# Contacts across a helix–strand face of a NarL/FixJ response regulator

Two methionines stand side by side on a helix of this target, and they are the most distinctive feature of the site. Their long, flexible, nonpolar side chains offer a greasy patch in a region otherwise rich in polar and charged groups. The target is a DNA-binding response regulator of the NarL/FixJ family from *Nonomuraea*, and the chain shown may be only one of its domains. The binder is a nanobody. Structures and outcomes alike are computed here, not measured, so every statement about binding is a prediction.

Target sequence: MTAIRVLIADDQADVRGAIMMILNGTDDIEVVGEAGDGEQAVTMARELRPDVVLMDVRMPRLDGVSAAGRLTGVCAVLILTTFATDEDASRARRAGVAGFLLKDTEATALVEAVRAAARGSG

Starting nanobody sequence: QVQLVESGGGLVQPGGSLRLSCVASGFDFSVSQFNWFRQAPGKEREFVAGVDLLTGLTYYADSVKGRFTVSRDDAKNTVYLQMNSLKPEDTGVYYCKRVSRVTYRRLWGQGTQVTVSS

Folding the sequences together gives this model.
């Protein structure tokens, strides 16, 4: 049995914990790491080789859209953020992310977006 | 030595209450995320409730909100599931699962049976 392996990148530990609890409540998704900034996200994604990175946009050192650009061809990236501008969405699309979600997305929709991203969107 | 042991299950009438315990040993309790799952015969295992011991955040399945409460006793390395207003659909084997927020290793308990029946 091969679980979908997820890295969560967000600078707030309680946000990461909440997402982790939703994902670890499934039978087929496992969180394998957490990153607190975009540079750490890129480094850890290359080392851990997750199927999906859930990536916040606003992070110190390297923002999430820039980090996603560095992970092109490495793993699927889903952007998950509190607020997004049309510019953020356009940048994310140009970076080739698998999807763009707001953090107030329902738990079921988040889980389905992760499953879709793992199947090859990205 | 590294293990989770559930207890507190039993037979109870509809409307009754039970408190399940998950006693942890052999790892750093405080950096853990604990989740309760349940599985009825012939059904898939489903999430019930969880707590992140690092942040204090709790999360509940919609089917148990307002009836079940997760709590902790750090001195006893124990997580509890208080189950009130029990219904026949709450019947199943309840499992405690731990995920480390440091190593991301997973550990399951053996389960404890809860039966809600007249």
């Amino acid at each position: 049995m091969t679980a979908i392996r997820v890295l969560i990148a967000d600078d707030q530990a309680d946000v990461r914990g909440a997402i982790m609890m939703i994902l670890n409540g499934t039978d087929d998704i496992e969180v394998v790491g957490e990153a607190g900034d975009g540079e750490q996200a890129v480094t850890m994604a290359r080392e851990l080789r997750p199927d999906v990175v859930l990536m916040d946009v606003r992070m110190p050192r390297l923002d999430g859209v820039s980090a996603a650009g560095r992970l092109t061809g490495v793993c699927a990236v889903l952007i998950l953020t509190t607020f997004a501008t049309d510019e953020d969405a356009s940048r994310a699309r140009r970076a080739g992310v698998a999807g763009f979600l707001l953090k107030d997305t329902e738990a079921t929709a988040l889980v389905e977006a992760v499953r879709a991203a793992a199947r090859g969107s990205g | 030595q590294v293990q989770l042991v559930e207890s507190g299950g039993g037979l109870v009438q509809p409307g009754g209450s039970l408190r399940l315990s998950c006693v942890a040993s052999g790892f750093d309790f405080s950096v853990s995320q604990f989740n309760w799952f349940r599985q009825a015969p012939g059904k898939e295992r489903e999430f019930v409730a969880g707590v992140d011991l690092l942040t204090g955040l709790t999360y509940y399945a919609d089917s148990v909100k307002g009836r079940f409460t997760v709590s902790r006793d750090d001195a006893k390395n124990t997580v509890y599931l208080q189950m009130n207003s029990l219904k026949p659909e709450d019947t199943g084997v309840y499992y405690c699962k731990r995920v480390s927020r440091v190593t991301y290793r997973r550990l399951w308990g053996q389960g404890t049976q809860v039966t809600v029946s007249s």

Numbering runs sequentially along each chain. The methionines are the target's Met20 and Met21. Near them on helices lie Ala13, Asp14, Arg16, Gly17 and Asn24; beyond them, the strand residues Glu30, Val31, Gly33 and Glu34 bring two acids into the site. The starting nanobody meets the helix with CDR1 and CDR2, and reaches both helix and strands with CDR3. Two framework phenylalanines, Phe37 and Phe47, rest against the target's Gly25. Each step below is compared with the best design so far, which at first is this starting nanobody.

## CDR3 between Met20 and the strands

With Tyr104→Asn, predicted binding comes out weaker than for the best design so far. The binder's Tyr104, in CDR3, touches the target's Met20, Val31, Val32, Gly33 and Glu34, and hydrogen-bonds to Glu34. Asn104 keeps that hydrogen bond but touches only Val32 and Gly33, and the binder's Val99 loses its contact with Met20. The likely reason is size: asparagine is too small to cover what the aromatic ring covered. The tyrosine stays.

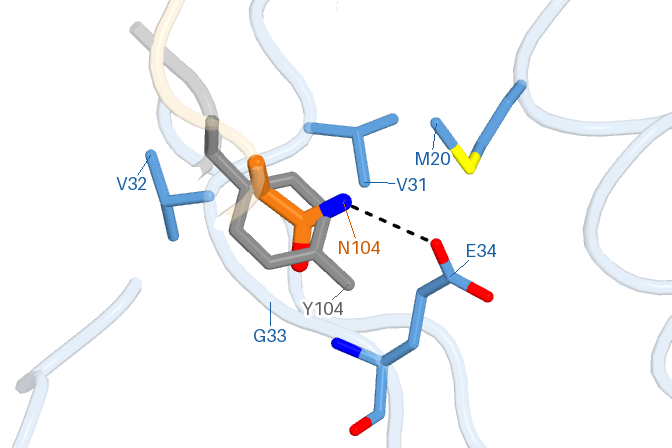
Close-up of Tyr104→Asn, with the old side chain in gray, the new one in orange and the target's Met20, Val31, Val32, Gly33 and Glu34 in blue. Here and below, any dashes link polar atoms that lie close in one sampled model; the discussion ignores those that don't recur across predictions.

Applied to the best design so far, Ser100→Thr is predicted to be binding-neutral. This CDR3 residue only grazes the target's Met20, before and after. Elsewhere the binder's Arg45 gains a salt bridge with the target's Asp27, with no visible benefit in the prediction. An extra methyl group where there is so little contact probably has little to act on. The substitution is not carried forward.

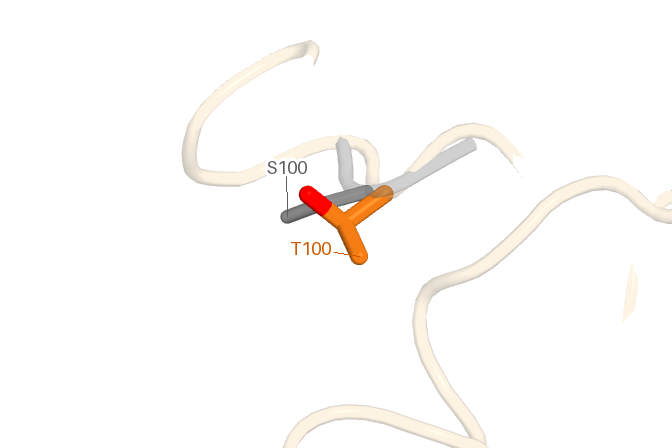
Close-up of Ser100→Thr, with no target residue close enough to be drawn.

## CDR2 over Met21

My guess, from the models, is that Asp52→Glu leaves binding unchanged. The binder's Asp52, in CDR2, lies at the margin of the target's Gly17 and Met21. Glu52 reaches Met21 more fully, Gln33 gains a hydrogen bond to the target's Asn24, and Leu57 and Val99 pick up contacts with Met21 and Asn24 respectively. The charge is the same and the side chain only slightly longer, which may be why these gains come to nothing. Asp52 is retained.

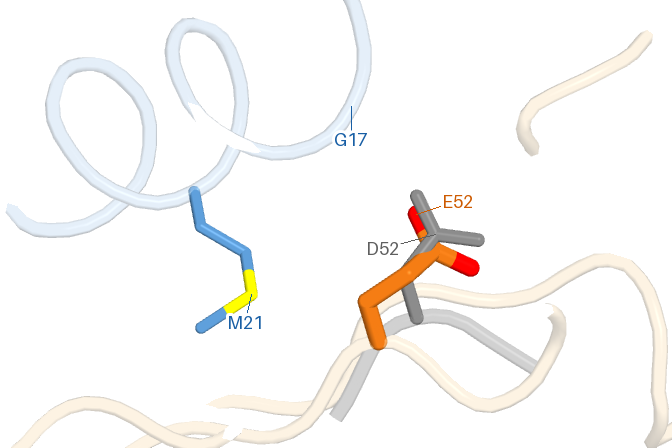
Close-up of Asp52→Glu, with the target's Gly17 and Met21.

Gly50→Asp is flagged as probably indistinguishable from the best design so far in predicted binding. Gly50, also in CDR2, has no side chain and just reaches the target's Met21. Asp50 makes a fuller contact there, and the binder's Asp52 and Leu57 join it, while Tyr59 lets go of the same methionine. A charged group gains little from a nonpolar neighbor, which may be why the added contact brings no advantage. The glycine remains.

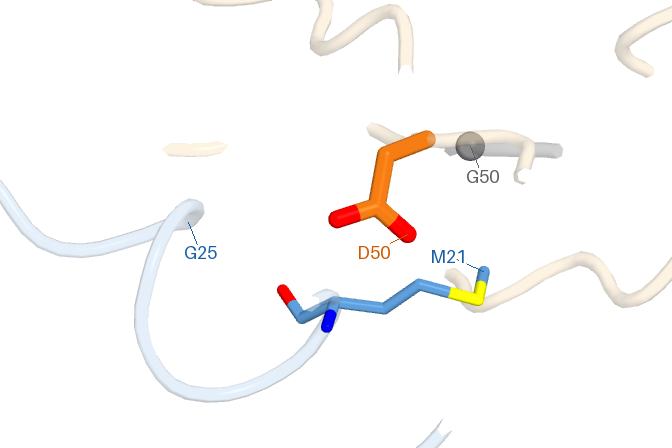
Close-up of Gly50→Asp, with the target's Met21 and Gly25.

With Gly50→Ile, predicted binding comes out weaker than for the best design so far. Ile50 does touch the target's Met21, and the binder's Asp52 and Leu57 now do too, while Gln33 gains a hydrogen bond to Asn24. In exchange, Tyr59 loses both Met21 and Ile22, and Leu57 loses Ala18. Isoleucine suits methionine in polarity, so its bulk is the likelier problem, displacing neighbors that were already in place. The glycine remains.

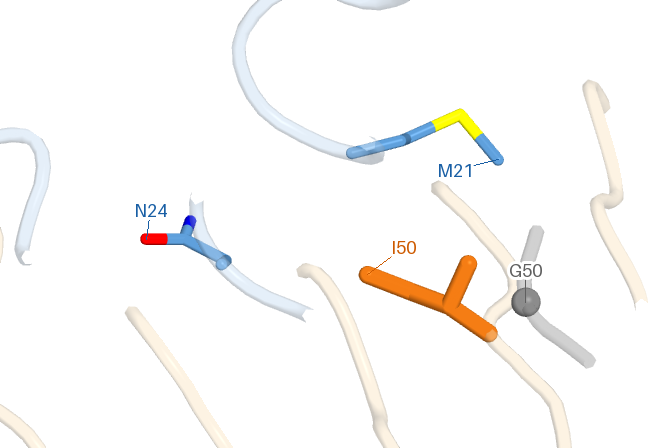
Close-up of Gly50→Ile, with the target's Met21 and Asn24.

Applied to the best design so far, Gly50→Ala is predicted to favor binding. Ala50 gains a contact with the target's Met21, as does the binder's Asp52, and Leu57 shifts from Ala18 to Asp14. Tyr59 keeps its hold on Met21 and Ile22, which the isoleucine variant lost. A single methyl group probably adds nonpolar contact without crowding. This substitution is carried forward, and the design with Ala50 becomes the best so far.

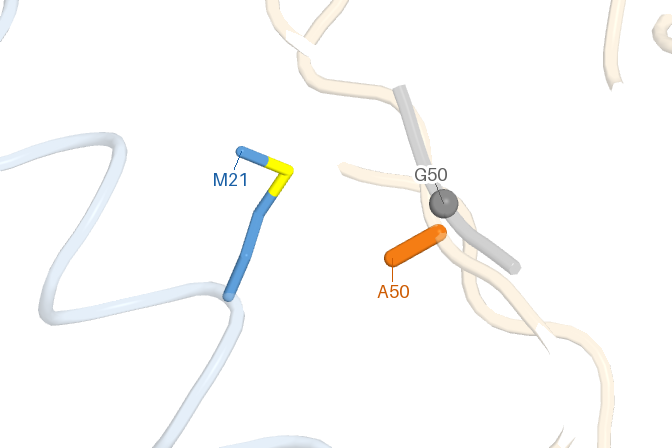
Close-up of Gly50→Ala, with the target's Met21.

## CDR1 and CDR2 along the helix, and CDR3 at the strands

My guess is that Gln33→Trp weakens binding, and the predicted loss is large. In CDR1, the binder's Gln33 touches the target's Met20 and Met21, and its side chain hydrogen-bonds to the backbone of Gly17 and Met21. Trp33 keeps only the contact with Met20. Asp52 loses Met21 and Thr55 loses Asp14, though Asn35 and Phe37 gain contacts with Asn24 and Thr26. The large ring probably disturbs the packing around it while giving up both hydrogen bonds. Gln33 stays.

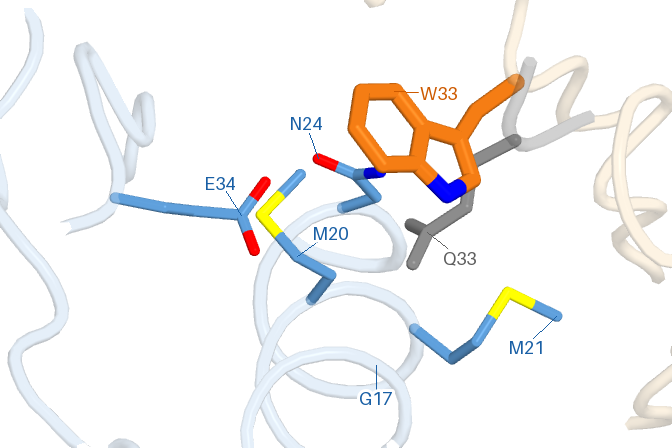
Close-up of Gln33→Trp, with the target's Gly17, Met20, Met21, Asn24 and Glu34.

Asp52→Tyr is flagged as probably much looser than the best design so far, again as a prediction. In the Ala50 design, the binder's Asp52 rests on the target's Met21. Tyr52 scarcely meets it, Gln33 loses its hydrogen bonds to the backbone of Gly17 and Met21, and Thr55 leaves Asp14. Leu57 gains Ala18 and Met21, which does not make up the difference. A bulky aromatic ring seems to fit poorly here, whereas the longer acid tried earlier was tolerated. Asp52 stays.

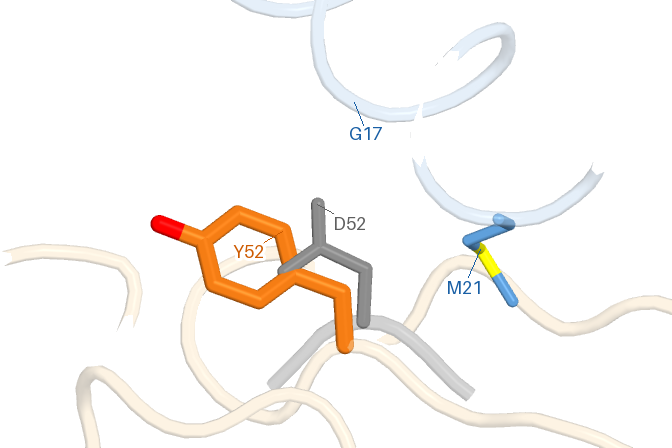
Close-up of Asp52→Tyr, with the target's Gly17 and Met21.

With Tyr104→Asp, predicted binding comes out far weaker than for the best design so far. Tyr104 still spans the target's Met20, Val31, Val32, Gly33 and Glu34 and hydrogen-bonds to Glu34. For Asp104 the modelling gives no reliable placement, so its contacts cannot be described. Chemistry offers a plausible reason: the substitution puts a negative charge near the target's acidic Glu34 and removes the aromatic ring. The tyrosine is kept.

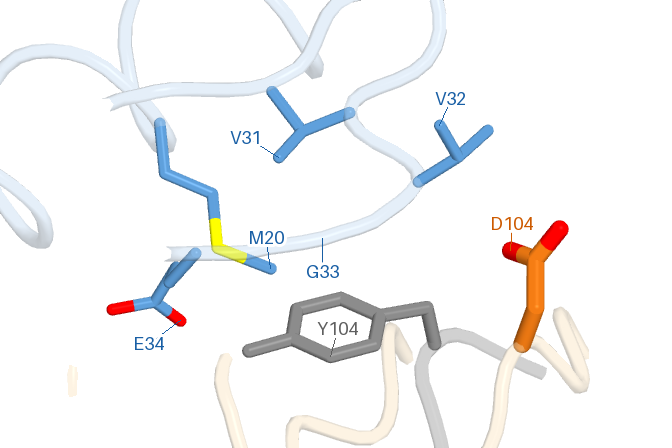
Close-up of Tyr104→Asp, the variant laid onto the earlier design's pose, with the target's Met20, Val31, Val32, Gly33 and Glu34.

## Around Met20 and Asn24

Applied to the best design so far, Gln33→Met is predicted to disfavor binding. Met33 touches the target's Gly17, Met20 and Met21, and the binder's Leu57 gains Met21, so nonpolar contact grows. What disappears is the pair of hydrogen bonds from Gln33 to the backbone of Gly17 and Met21. Their loss is the likely cost, since methionine's side chain cannot replace them well. Gln33 stays in place.

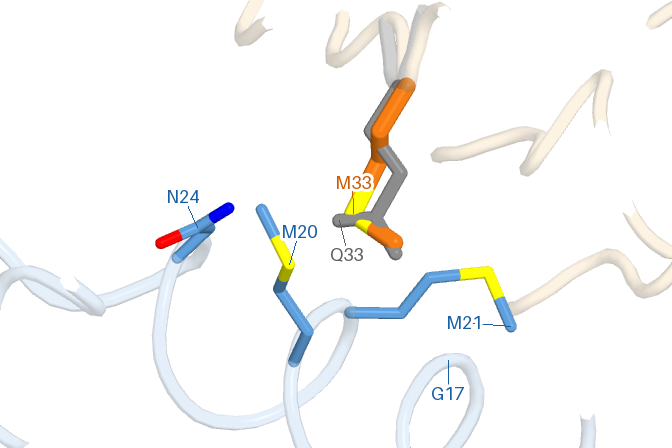
Close-up of Gln33→Met, with the target's Gly17, Met20, Met21 and Asn24.

My guess is that Arg101→Tyr weakens binding, with a large predicted loss. In CDR3, the binder's Arg101 forms a salt bridge with the target's Glu34, hydrogen-bonds to the backbone of Ala13 and touches Met20, despite sitting near the like-charged Arg16. Tyr101 has no dependable modelled pose, so its own contacts remain unknown. Tyrosine carries no positive charge to pair with Glu34, which probably accounts for part of the loss. The arginine remains.

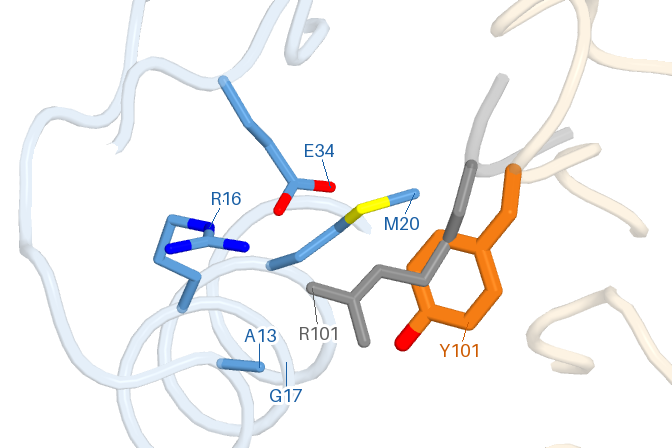
Close-up of Arg101→Tyr, with the target's Ala13, Arg16, Gly17, Met20 and Glu34.

Val99→Tyr is flagged as probably looser than the best design so far, by prediction. The binder's Val99, in CDR3, touches the target's Met20. Tyr99 keeps that contact, adds Asn24 and hydrogen-bonds to the backbone of Asn24. Yet Lys97 loses its own hydrogen bond to that backbone, and Tyr104 loses Val31. The larger side chain may win its contacts at its neighbors' expense. Val99 is retained.

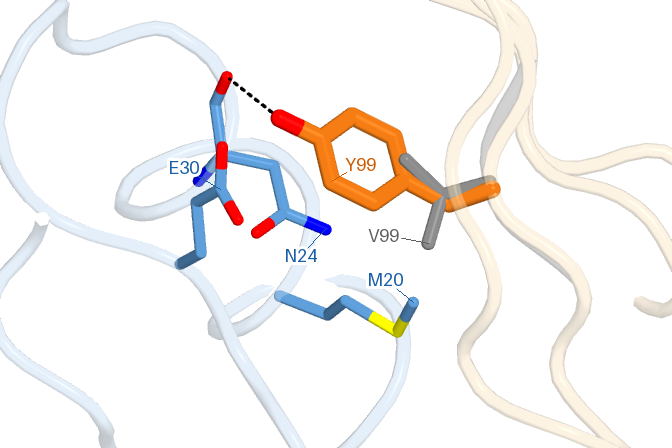
Close-up of Val99→Tyr, with the target's Met20, Asn24 and Glu30.

With Gln33→Thr, predicted binding comes out stronger than for the best design so far. Thr33 keeps contact with the target's Met20 and trades the hydrogen bonds to the backbone of Gly17 and Met21 for one to Asn24. The binder's Asn35 now hydrogen-bonds to the backbone of Met21 and touches Asn24, as does Val99. A small side chain that is still polar probably leaves room for these neighbors. The substitution is carried forward, so the best design so far now has both Ala50 and Thr33.

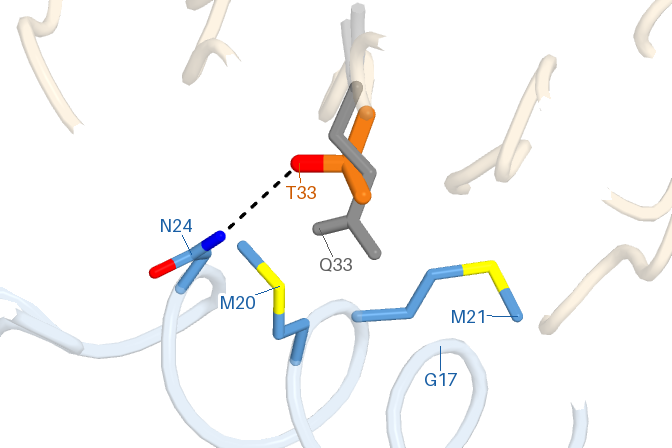
Close-up of Gln33→Thr, with the target's Gly17, Met20, Met21 and Asn24.

## CDR3, CDR2 and CDR1 revisited

Applied to the best design so far, Tyr104→Arg is predicted to disfavor binding strongly. On paper Arg104 looks well placed: it touches the target's Met20, Val31, Val32 and Gly33, forms a salt bridge with Glu34 and hydrogen-bonds to the backbone of Val31. The only loss elsewhere is Val99's contact with Asn24. These contacts do not explain so large a drop; the missing aromatic ring may matter, but that is only an inference. Tyr104 stays.

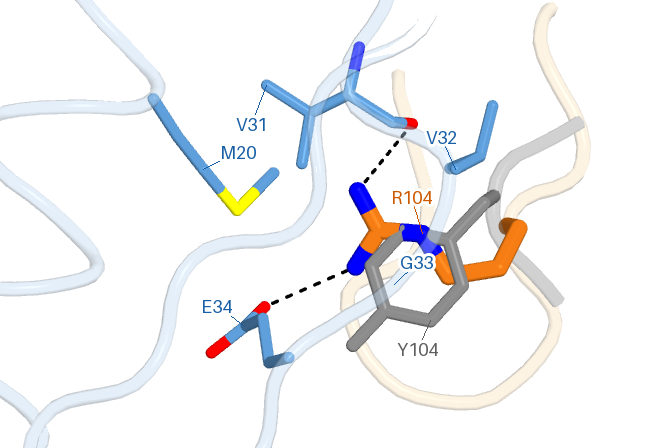
Close-up of Tyr104→Arg, with the target's Met20, Val31, Val32, Gly33 and Glu34.

My guess is that Ala50→Gly weakens binding, and the predicted drop is large. This reverses the earlier CDR2 substitution, now with Thr33 present. Gly50 falls back to a marginal contact with the target's Met21, and the binder's Asn35 loses Asn24. Losing the methyl group's nonpolar contact is a plausible cause, although the contacts do not show why the loss looks larger than the earlier gain. Ala50 is kept.

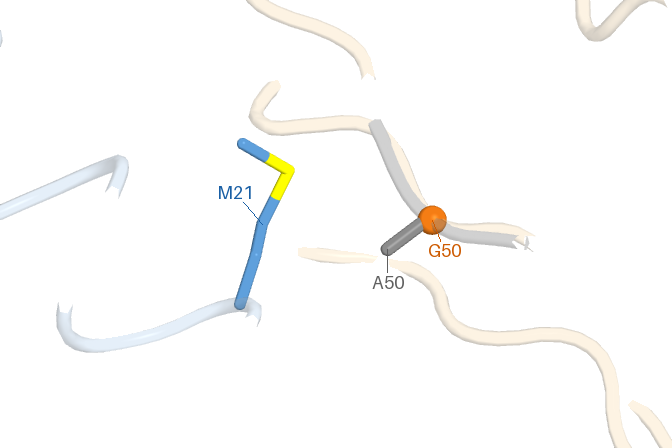
Close-up of Ala50→Gly, with the target's Met21.

Tyr104→Val is flagged as probably looser than the best design so far in predicted binding. Val104 touches only the target's Val32, giving up Met20, Val31, Gly33 and Glu34, along with the hydrogen bond to Glu34. The binder's Arg101 also loses its contact with Met20. Valine is nonpolar but small, with neither tyrosine's reach nor its polar group, which fits the result. Tyr104 remains.

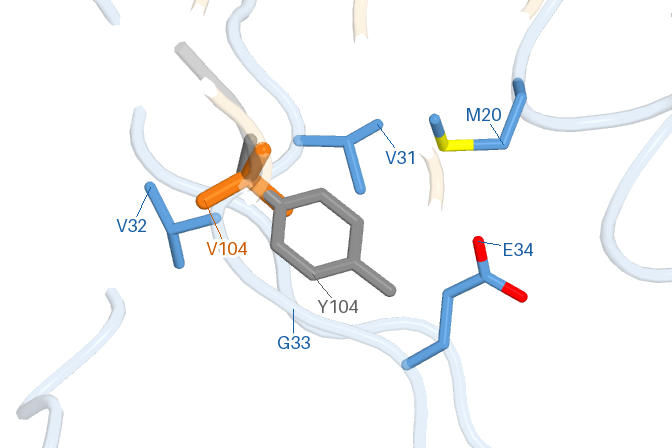
Close-up of Tyr104→Val, with the target's Met20, Val31, Val32, Gly33 and Glu34.

With Asp28→Thr, predicted binding comes out about equal to that of the best design so far. The binder's Asp28 is in CDR1 but has no steady contact with the target, and neither does Thr28. Removing a charge this far from the interface would be expected to matter little. The substitution is not carried forward.

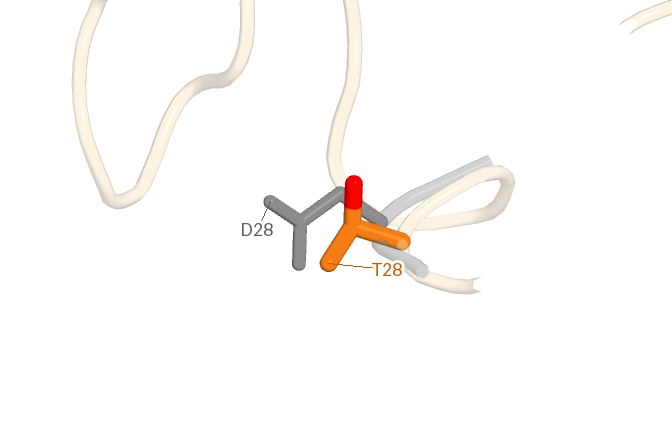
Close-up of Asp28→Thr, with no target residue close enough to be drawn.

Applied to the best design so far, Thr33→Ala is predicted to disfavor binding strongly. Ala33 scarcely meets the target's Met20 and cannot make Thr33's hydrogen bond to Asn24. The binder's Asn35 exchanges its hydrogen bond to the backbone of Met21 for one to the backbone of Asn24, Thr55 loses Asp14 and Val99 loses Asn24. Arg106 gains a hydrogen bond to Asn24 and Leu57 a contact with Met21, without rescuing the prediction. Loss of the polar group is the likeliest cause. Thr33 stays.

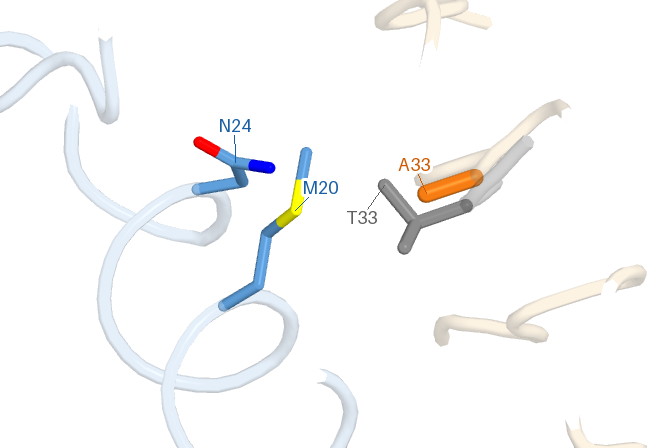
Close-up of Thr33→Ala, with the target's Met20 and Asn24.

## What this face asks of a binder

The overall best design carries two substitutions, Gly50→Ala and Gln33→Thr, and is predicted to bind better than the starting nanobody.

Final nanobody sequence: QVQLVESGGGLVQPGGSLRLSCVASGFDFSVSTFNWFRQAPGKEREFVAAVDLLTGLTYYADSVKGRFTVSRDDAKNTVYLQMNSLKPEDTGVYYCKRVSRVTYRRLWGQGTQVTVSS

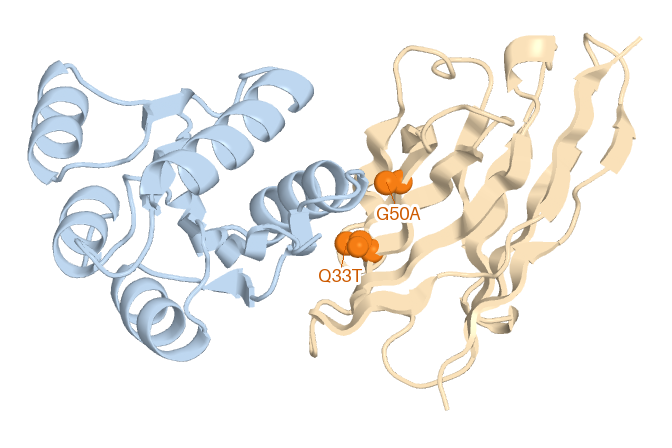
The whole final complex, with the target in pale blue, the binder in pale orange and the side chains that differ from the start as orange spheres.

At the strands, the predictions favor keeping tyrosine at binder position 104. It combines broad contact, from the target's Met20 to Glu34, with a hydrogen bond to Glu34. Asparagine and valine are too small to match it, aspartate brings the wrong charge, and arginine fails in the prediction despite its salt bridge. Satisfying Glu34 is therefore not enough at this position. Arg101, which also pairs with Glu34, appears important, though only tyrosine was tried in its place. Arg106 forms a salt bridge with the target's Glu30 in the final model; it was never varied, so its value is untested.

Over Met21, the predictions favor a small nonpolar side chain at position 50. Alanine does better than glycine, aspartate gives no gain over glycine, and isoleucine does worse, so contact with the methionine must come without much bulk. At position 52, an acid of either length is tolerated, while tyrosine is strongly disfavored.

Near Met20 and Asn24, position 33 favors a side chain that is both compact and polar. Threonine fits best of those tried; glutamine is serviceable, methionine and tryptophan are worse, and alanine shows that small size alone does not suffice. At position 99, valine is preferred to tyrosine, whose extra contacts do not pay. Positions 28 and 100 seem permissive, at least to threonine.

The broader lesson is that counting new contacts is a poor guide here. The predictions favor modest side chains facing the helix, a large aromatic residue with a polar group at the strands, and positive charge for the target's acids where neighboring contacts survive. They warn against bulk beside the methionines, and against adding negative charge near Glu34.